The target is a two-component system response regulator from Segetibacter, or possibly one domain of it.

Target sequence: MLYNYKQIVIADDDEDDIAMFKEAVAEVCPAVDVLVAENGVELLSLIDEIPKPNAILLDLNMPLKSGKDCLVEIRAKEEFDIVPIGMLSTSDTKSEIDYCLKKGANHYFVKPHSFEGMKSIVTAICNGVLTQRI

Starting minibinder sequence: SYKEAIELIEKELEKNSSPDFLKNAKYALIVAYGNDPGQRARAKEALKKVKAKSKSRVTNVQIDFLLEQ

A model of the two together, with the target as the first chain:
Amino acid sequence: MLYNYKQIVIADDDEDDIAMFKEAVAEVCPAVDVLVAENGVELLSLIDEIPKPNAILLDLNMPLKSGKDCLVEIRAKEEFDIVPIGMLSTSDTKSEIDYCLKKGANHYFVKPHSFEGMKSIVTAICNGVLTQRI
Amino acid sequence: SYKEAIELIEKELEKNSSPDFLKNAKYALIVAYGNDPGQRARAKEALKKVKAKSKSRVTNVQIDFLLEQ
Repeated sequence: MLYNYKQIVIADDDEDDIAMFKEAVAEVCPAVDVLVAENGVELLSLIDEIPKPNAILLDLNMPLKSGKDCLVEIRAKEEFDIVPIGMLSTSDTKSEIDYCLKKGANHYFVKPHSFEGMKSIVTAICNGVLTQRI
Repeated sequence: SYKEAIELIEKELEKNSSPDFLKNAKYALIVAYGNDPGQRARAKEALKKVKAKSKSRVTNVQIDFLLEQ
């Protein structure tokens, strides 16, 4: 819910995608603070050092540790069972989507080609799409 | 209200099959499903209608995953 979200972590090594996501958050749910990790190792270190975020967004293709590996590692941590995880990927193959959902991702988003598409994703997140179906 | 949101989506589904509409309808129906237990069955049926019109693999796989739960 927009008024309940305070903090989202995004893990993505693409500066343009991060900038687009942050701009969409600033327009759609400006009270939300966005924390950035630029690779999977940085993500895992960050989430161990901060209060539990309201949601984590994982890019699948990151250097050092992939988003799929991060998903598995985060879901192995019992304290993170309730933290929603959204995948954000350029891939739309059935096998990748199925794998991520079965491993505990709450939703799978295909990276949009436009700012309007990113705002649609952010709107859905801030309205609670990630908190369904755990 | 979630009931009103579902009704608007159901009506628009009769005439709109654009990918953007179907994607956003999926998001709204998932939110309604989770937040209003009284509308859960209706939201699930509407999600089936979205899938029936959708050519999007991610939309269809996501809906299948939800419906199997």

All structures here are computed, as is every verdict on whether a change strengthens, weakens or maintains binding; none is measured.

The first variant combines K26E and Q62I, and predicted affinity increases greatly. In the binder's fourth helix, Q62 lay against the target's L101 and H107 and hydrogen-bonded to the backbone of Y108. I62 gives up that bond and the L101 contact but rests against both H107 and Y108, whose rings may suit a nonpolar neighbor. Position 26, in the second helix, only grazes target H107 before and after. The two substitutions share the credit, and this variant becomes the parent sequence.

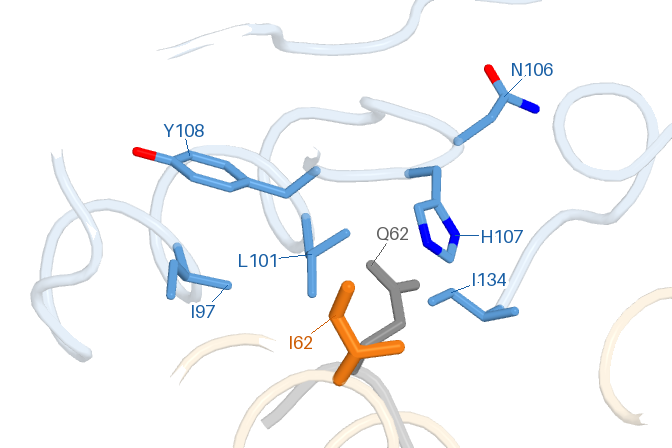
Q62I near target L101, H107 and Y108, with the old side chain in gray, the new one in orange and target residues in blue. The close-ups each come from a single predicted structure, whose polar contacts are dashed; the discussion ignores those that don't recur across predictions.

F65E, in the fourth helix, makes the binder less likely to bind, by the model. F65 covers the target's L101, K102 and I134, whereas glutamate retains only I134 and brings a negative charge close to target D98. Lost nonpolar contact and charge repulsion are both plausible causes, and F65 stays.

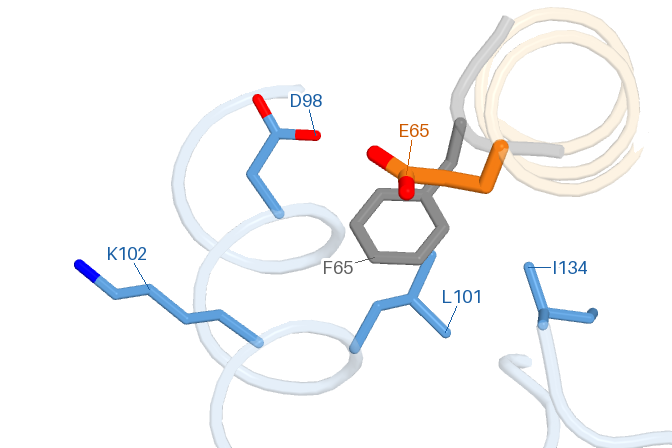
F65E beside target D98, L101, K102 and I134.

Pairing R57W with F65Y is computed to be strongly unfavorable. R57, also in the fourth helix, forms a salt bridge with target D92 and touches T93. Tryptophan cannot pair with that charge and lies against target K94 instead. Y65 keeps the target's L101 and I134 but exchanges K102 for D98. The broken salt bridge is a reasonable suspect, though either substitution could be costly, and neither is kept.

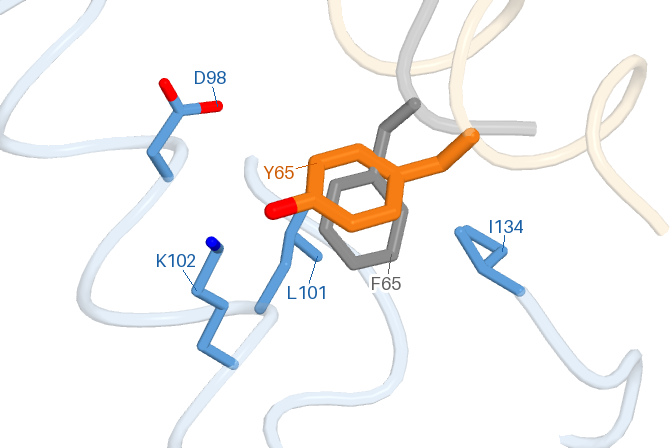
F65Y with target D98, L101, K102 and I134.

With Y27F and V31A, both in the second helix, the binder is predicted to bind better. Y27 touched the target's F109 and A124, and F27 adds S120 and I121, suggesting that the ring settles more fully into this largely nonpolar patch without its hydroxyl. V31 leaned on target V129, while the smaller alanine just brushes N127, G128 and V129. Nearby, binder N35 gains a hydrogen bond to the backbone of target G128. Either substitution may be responsible, and both enter the parent sequence.

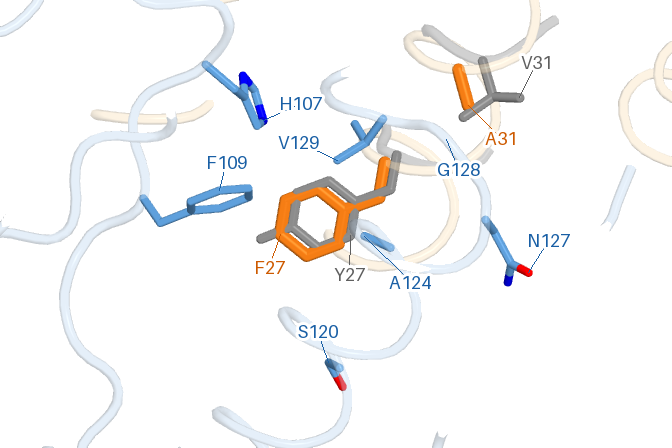
Y27F and V31A facing target H107, F109, S120, A124 and residues N127 to V129.

Next comes K23Q, and predicted affinity increases. Neither lysine nor glutamine at this second-helix position has a stable contact with the target, so any effect is probably indirect. Binder E26 gains a hydrogen bond to target H107, while binder N24 loses one to target S120, which leaves no clear explanation. Q23 is carried forward.

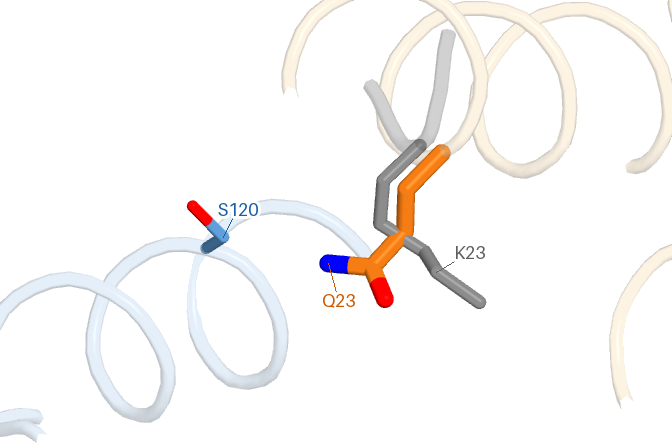
K23Q near target S120.

A43V, in the third helix, is computed to be favorable. Neither residue makes a lasting contact with the target. Elsewhere, binder A31 settles against target G128 and binder F27 leaves target V129. The larger side chain might adjust how the binder's helices fit together, but the contacts do not establish a cause. V43 joins the parent sequence.

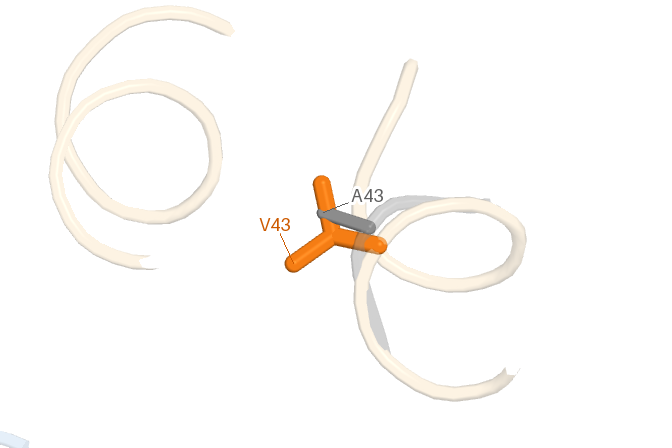
A43V, with no target residue close enough to be drawn.

The V58N variant is far less likely to bind, by the model. From the fourth helix, V58 touches two hydrophobic target residues, I97 and V110, and asparagine holds on to V110 alone. Although similar in size, it puts a polar amide on a greasy surface, where it probably sheds water without finding a hydrogen-bond partner in return. The parent sequence keeps valine.

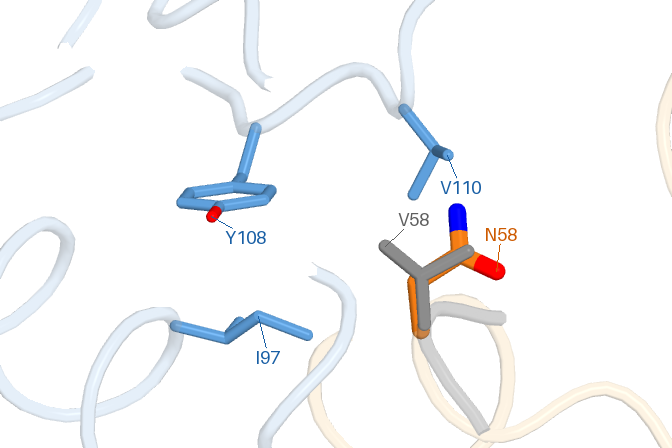
V58N beside target I97, Y108 and V110.

With F27I, predicted affinity decreases sharply. F27 spans the target's H107, F109, I121 and A124, and isoleucine reaches all of these except I121. Further along the helix, binder I30, A31 and N35 lose contacts with the target's G128 and V129. Being hydrophobic is apparently not enough here: a shorter side chain that branches close to the backbone may fill the site poorly and unsettle its neighbors. F27 is retained.

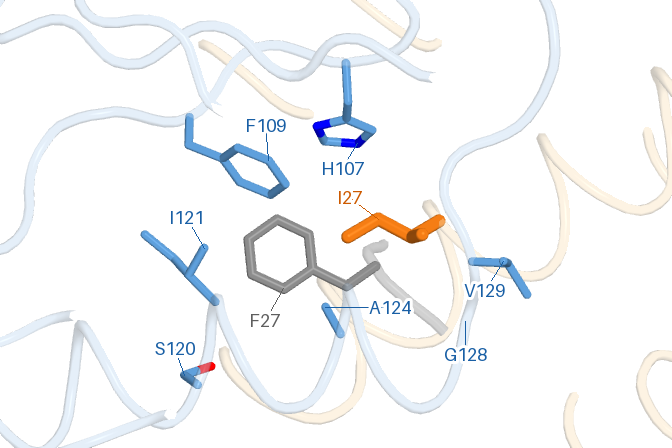
F27I among target H107, F109, I121 and A124.

The F65L variant is predicted to bind worse. Leucine preserves the contacts with target L101 and I134 but falls short of K102, which phenylalanine reaches. Since leucine brings no charge, repulsion cannot be the only way to lose ground here, and the breadth of the aromatic ring seems to matter. The parent sequence is unchanged.

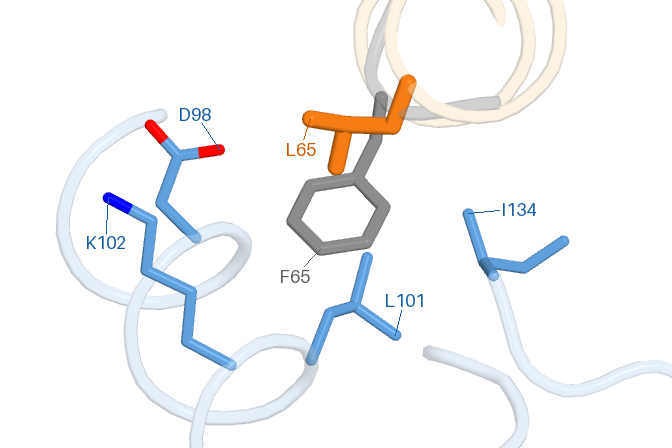
F65L against target D98, L101, K102 and I134.

Making I30F and N35V together leaves predicted affinity about the same. The new ring at position 30 moves from the target's V129 to H107 and I134. V35 still touches target T131 but cannot make asparagine's hydrogen bonds to that residue and to the G128 backbone. Meanwhile, binder Y33 and R40 pick up contacts with target Q132. Gains and losses may cancel along this edge of the interface, and the pair is not adopted.

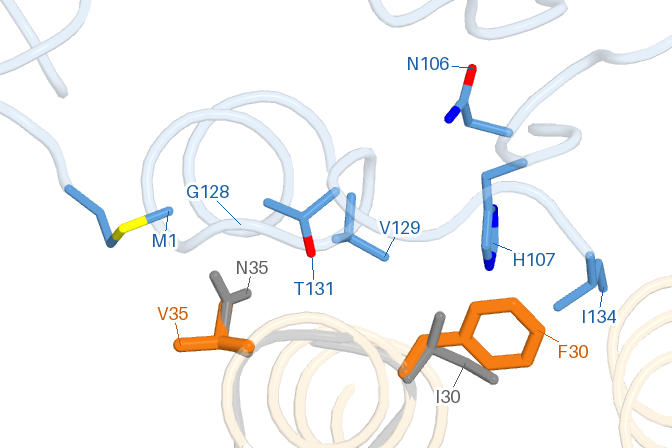
I30F and N35V near target H107, G128, V129, T131 and I134.

The combination of E26I and I62W is computed to be highly unfavorable. In the parent sequence, E26 hydrogen-bonds to target H107, and I62 sits against H107 and Y108. The variant cannot be placed on the target reliably, so its contacts are unknown. Isoleucine cannot make the hydrogen bond and tryptophan may be too bulky, but these remain guesses from chemistry. Both substitutions are discarded.

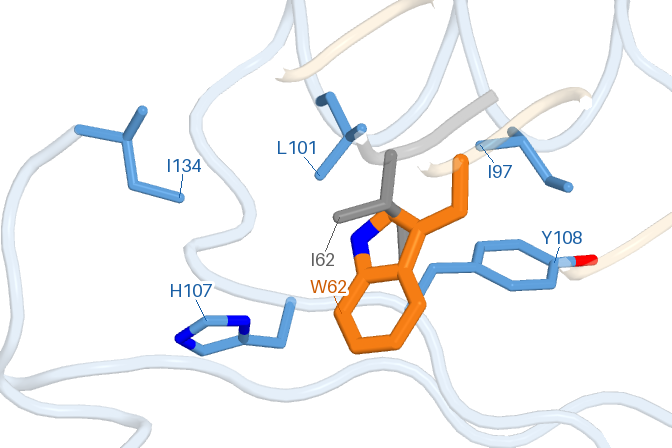
I62W with target I97, L101, H107, Y108 and I134.

Y2D, in the first helix, decreases predicted affinity. The binder's Y2 hydrogen-bonds to the backbone of target N127, while the much shorter aspartate finds no consistent partner. Binder N35 also loses its bond to target G128 and its close fit against T131. Tyrosine's reach may help hold this end of the binder against the target, and it stays.

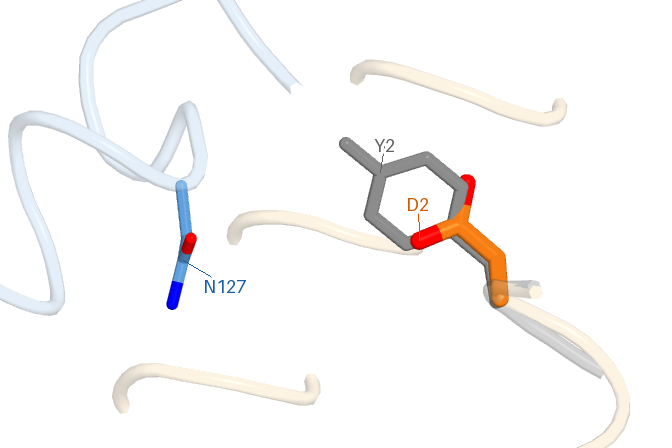
Y2D near target N127.

A31V restores the starting residue, and the variant is less likely to bind, by the model. Alanine nestles against target G128, whereas valine contacts V129 instead. Binder N35 loses its hydrogen bonds to target G128 and T131, and binder E26 loses its bond to target H107. A small side chain probably lets the helix approach the glycine-containing loop more closely, which suggests that V31A contributed to the earlier paired gain. A31 remains.

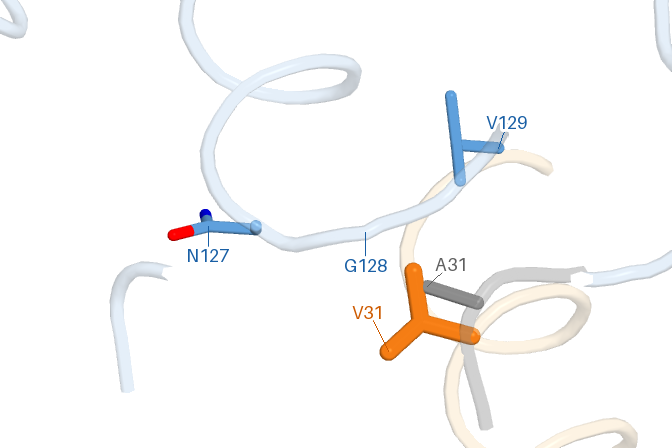
A31V facing target N127, G128 and V129.

F27M is computed to be roughly neutral. Methionine keeps the target's F109, I121 and A124, trading H107 for S120. Like phenylalanine, and unlike isoleucine, it extends to I121, so this site seems to need nonpolar reach more than aromaticity. With no clear gain, the parent sequence keeps F27.

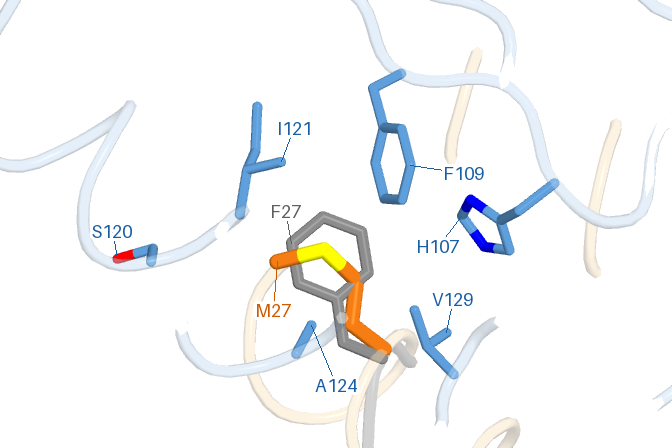
F27M among target H107, F109, S120, I121 and A124.

A variant carrying R57P and F65K is predicted to bind much worse. Proline still touches target D92 but forfeits arginine's salt bridge, and it may disturb the fourth helix. K65 forms a new salt bridge with target D98 and keeps I134, while letting go of L101 and K102. The new charge pair apparently cannot offset the combined losses, though the cost of each substitution is unknown. Neither is carried forward.

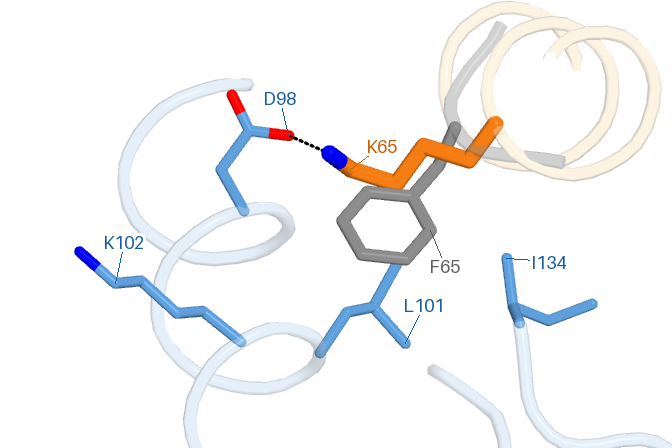
F65K beside target D98, L101, K102 and I134.

F65E is tried again, now on the current parent sequence, and predicted affinity decreases. This time glutamate touches target L101 as well as I134, but it still misses K102 and still sits near the like charge of D98. The same result in two backgrounds suggests a local mismatch, and phenylalanine stays.

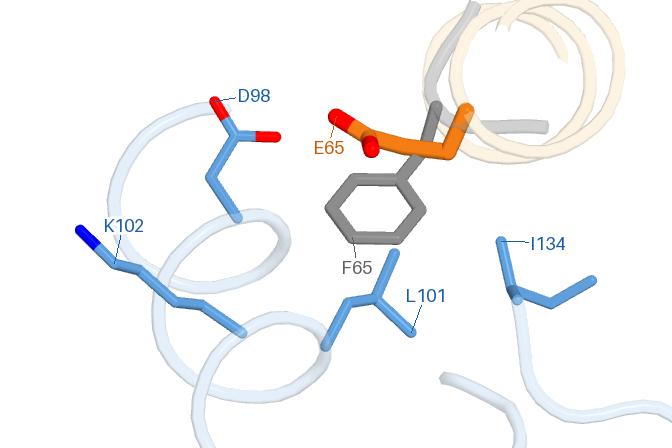
F65E in the current parent sequence, with target D98, L101, K102 and I134.

Together, F65M and L66I are computed to be unfavorable. Position 66, in the fourth helix, touches target I134 as either leucine or isoleucine. M65 retains target L101 and I134 but loses K102, as every replacement tried for F65 does. That pattern points toward position 65, although a cost from L66I cannot be excluded. The pair is not kept.

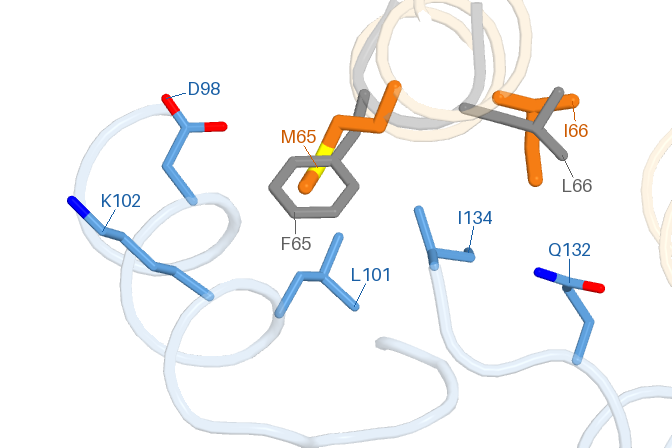
F65M and L66I near target D98, L101, K102, Q132 and I134.

The best design overall is the parent sequence reached with A43V, which carries K23Q, K26E, Y27F, V31A, A43V and Q62I. It is predicted to bind far better than the starting minibinder, and its interface is modelled with confidence.

Final sequence: SYKEAIELIEKELEKNSSPDFLQNAEFALIAAYGNDPGQRARVKEALKKVKAKSKSRVTNVIIDFLLEQ

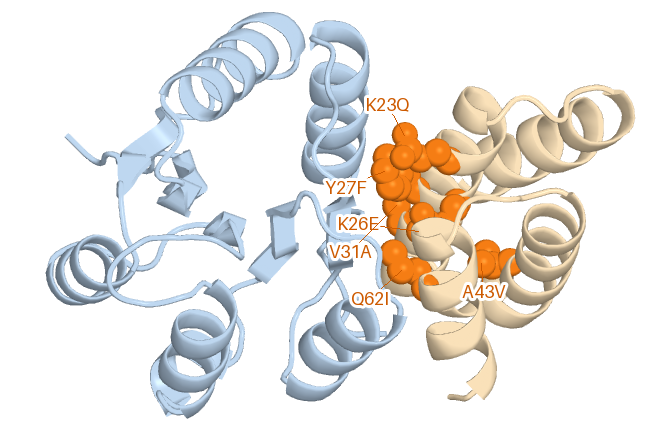
The final complex, with the target in pale blue, the binder in pale orange and side chains that differ from the start as orange spheres.

Against this target, the predictions favor a largely nonpolar interface carried by the binder's second and fourth helices. On the second, position 27 needs a long hydrophobic side chain, phenylalanine or methionine, that reaches the target's F109, I121 and A124, and position 31 does better with alanine beside target G128. On the fourth, the favored set is V58 against target I97 and V110, I62 against target H107 and Y108, and F65 across target L101, K102 and I134.

Polar contacts border this surface: binder Y2 with the backbone of target N127, binder E26 with target H107, and binder R57 with target D92, though the last two are replaced only alongside other substitutions. Q23 and V43 are favored without steady target contact, and positions 30 and 35 tolerate at least one joint change. The predictions argue against aspartate at 2, isoleucine at 27, valine at 31, a polar amide at 58, and a smaller or acidic side chain at 65.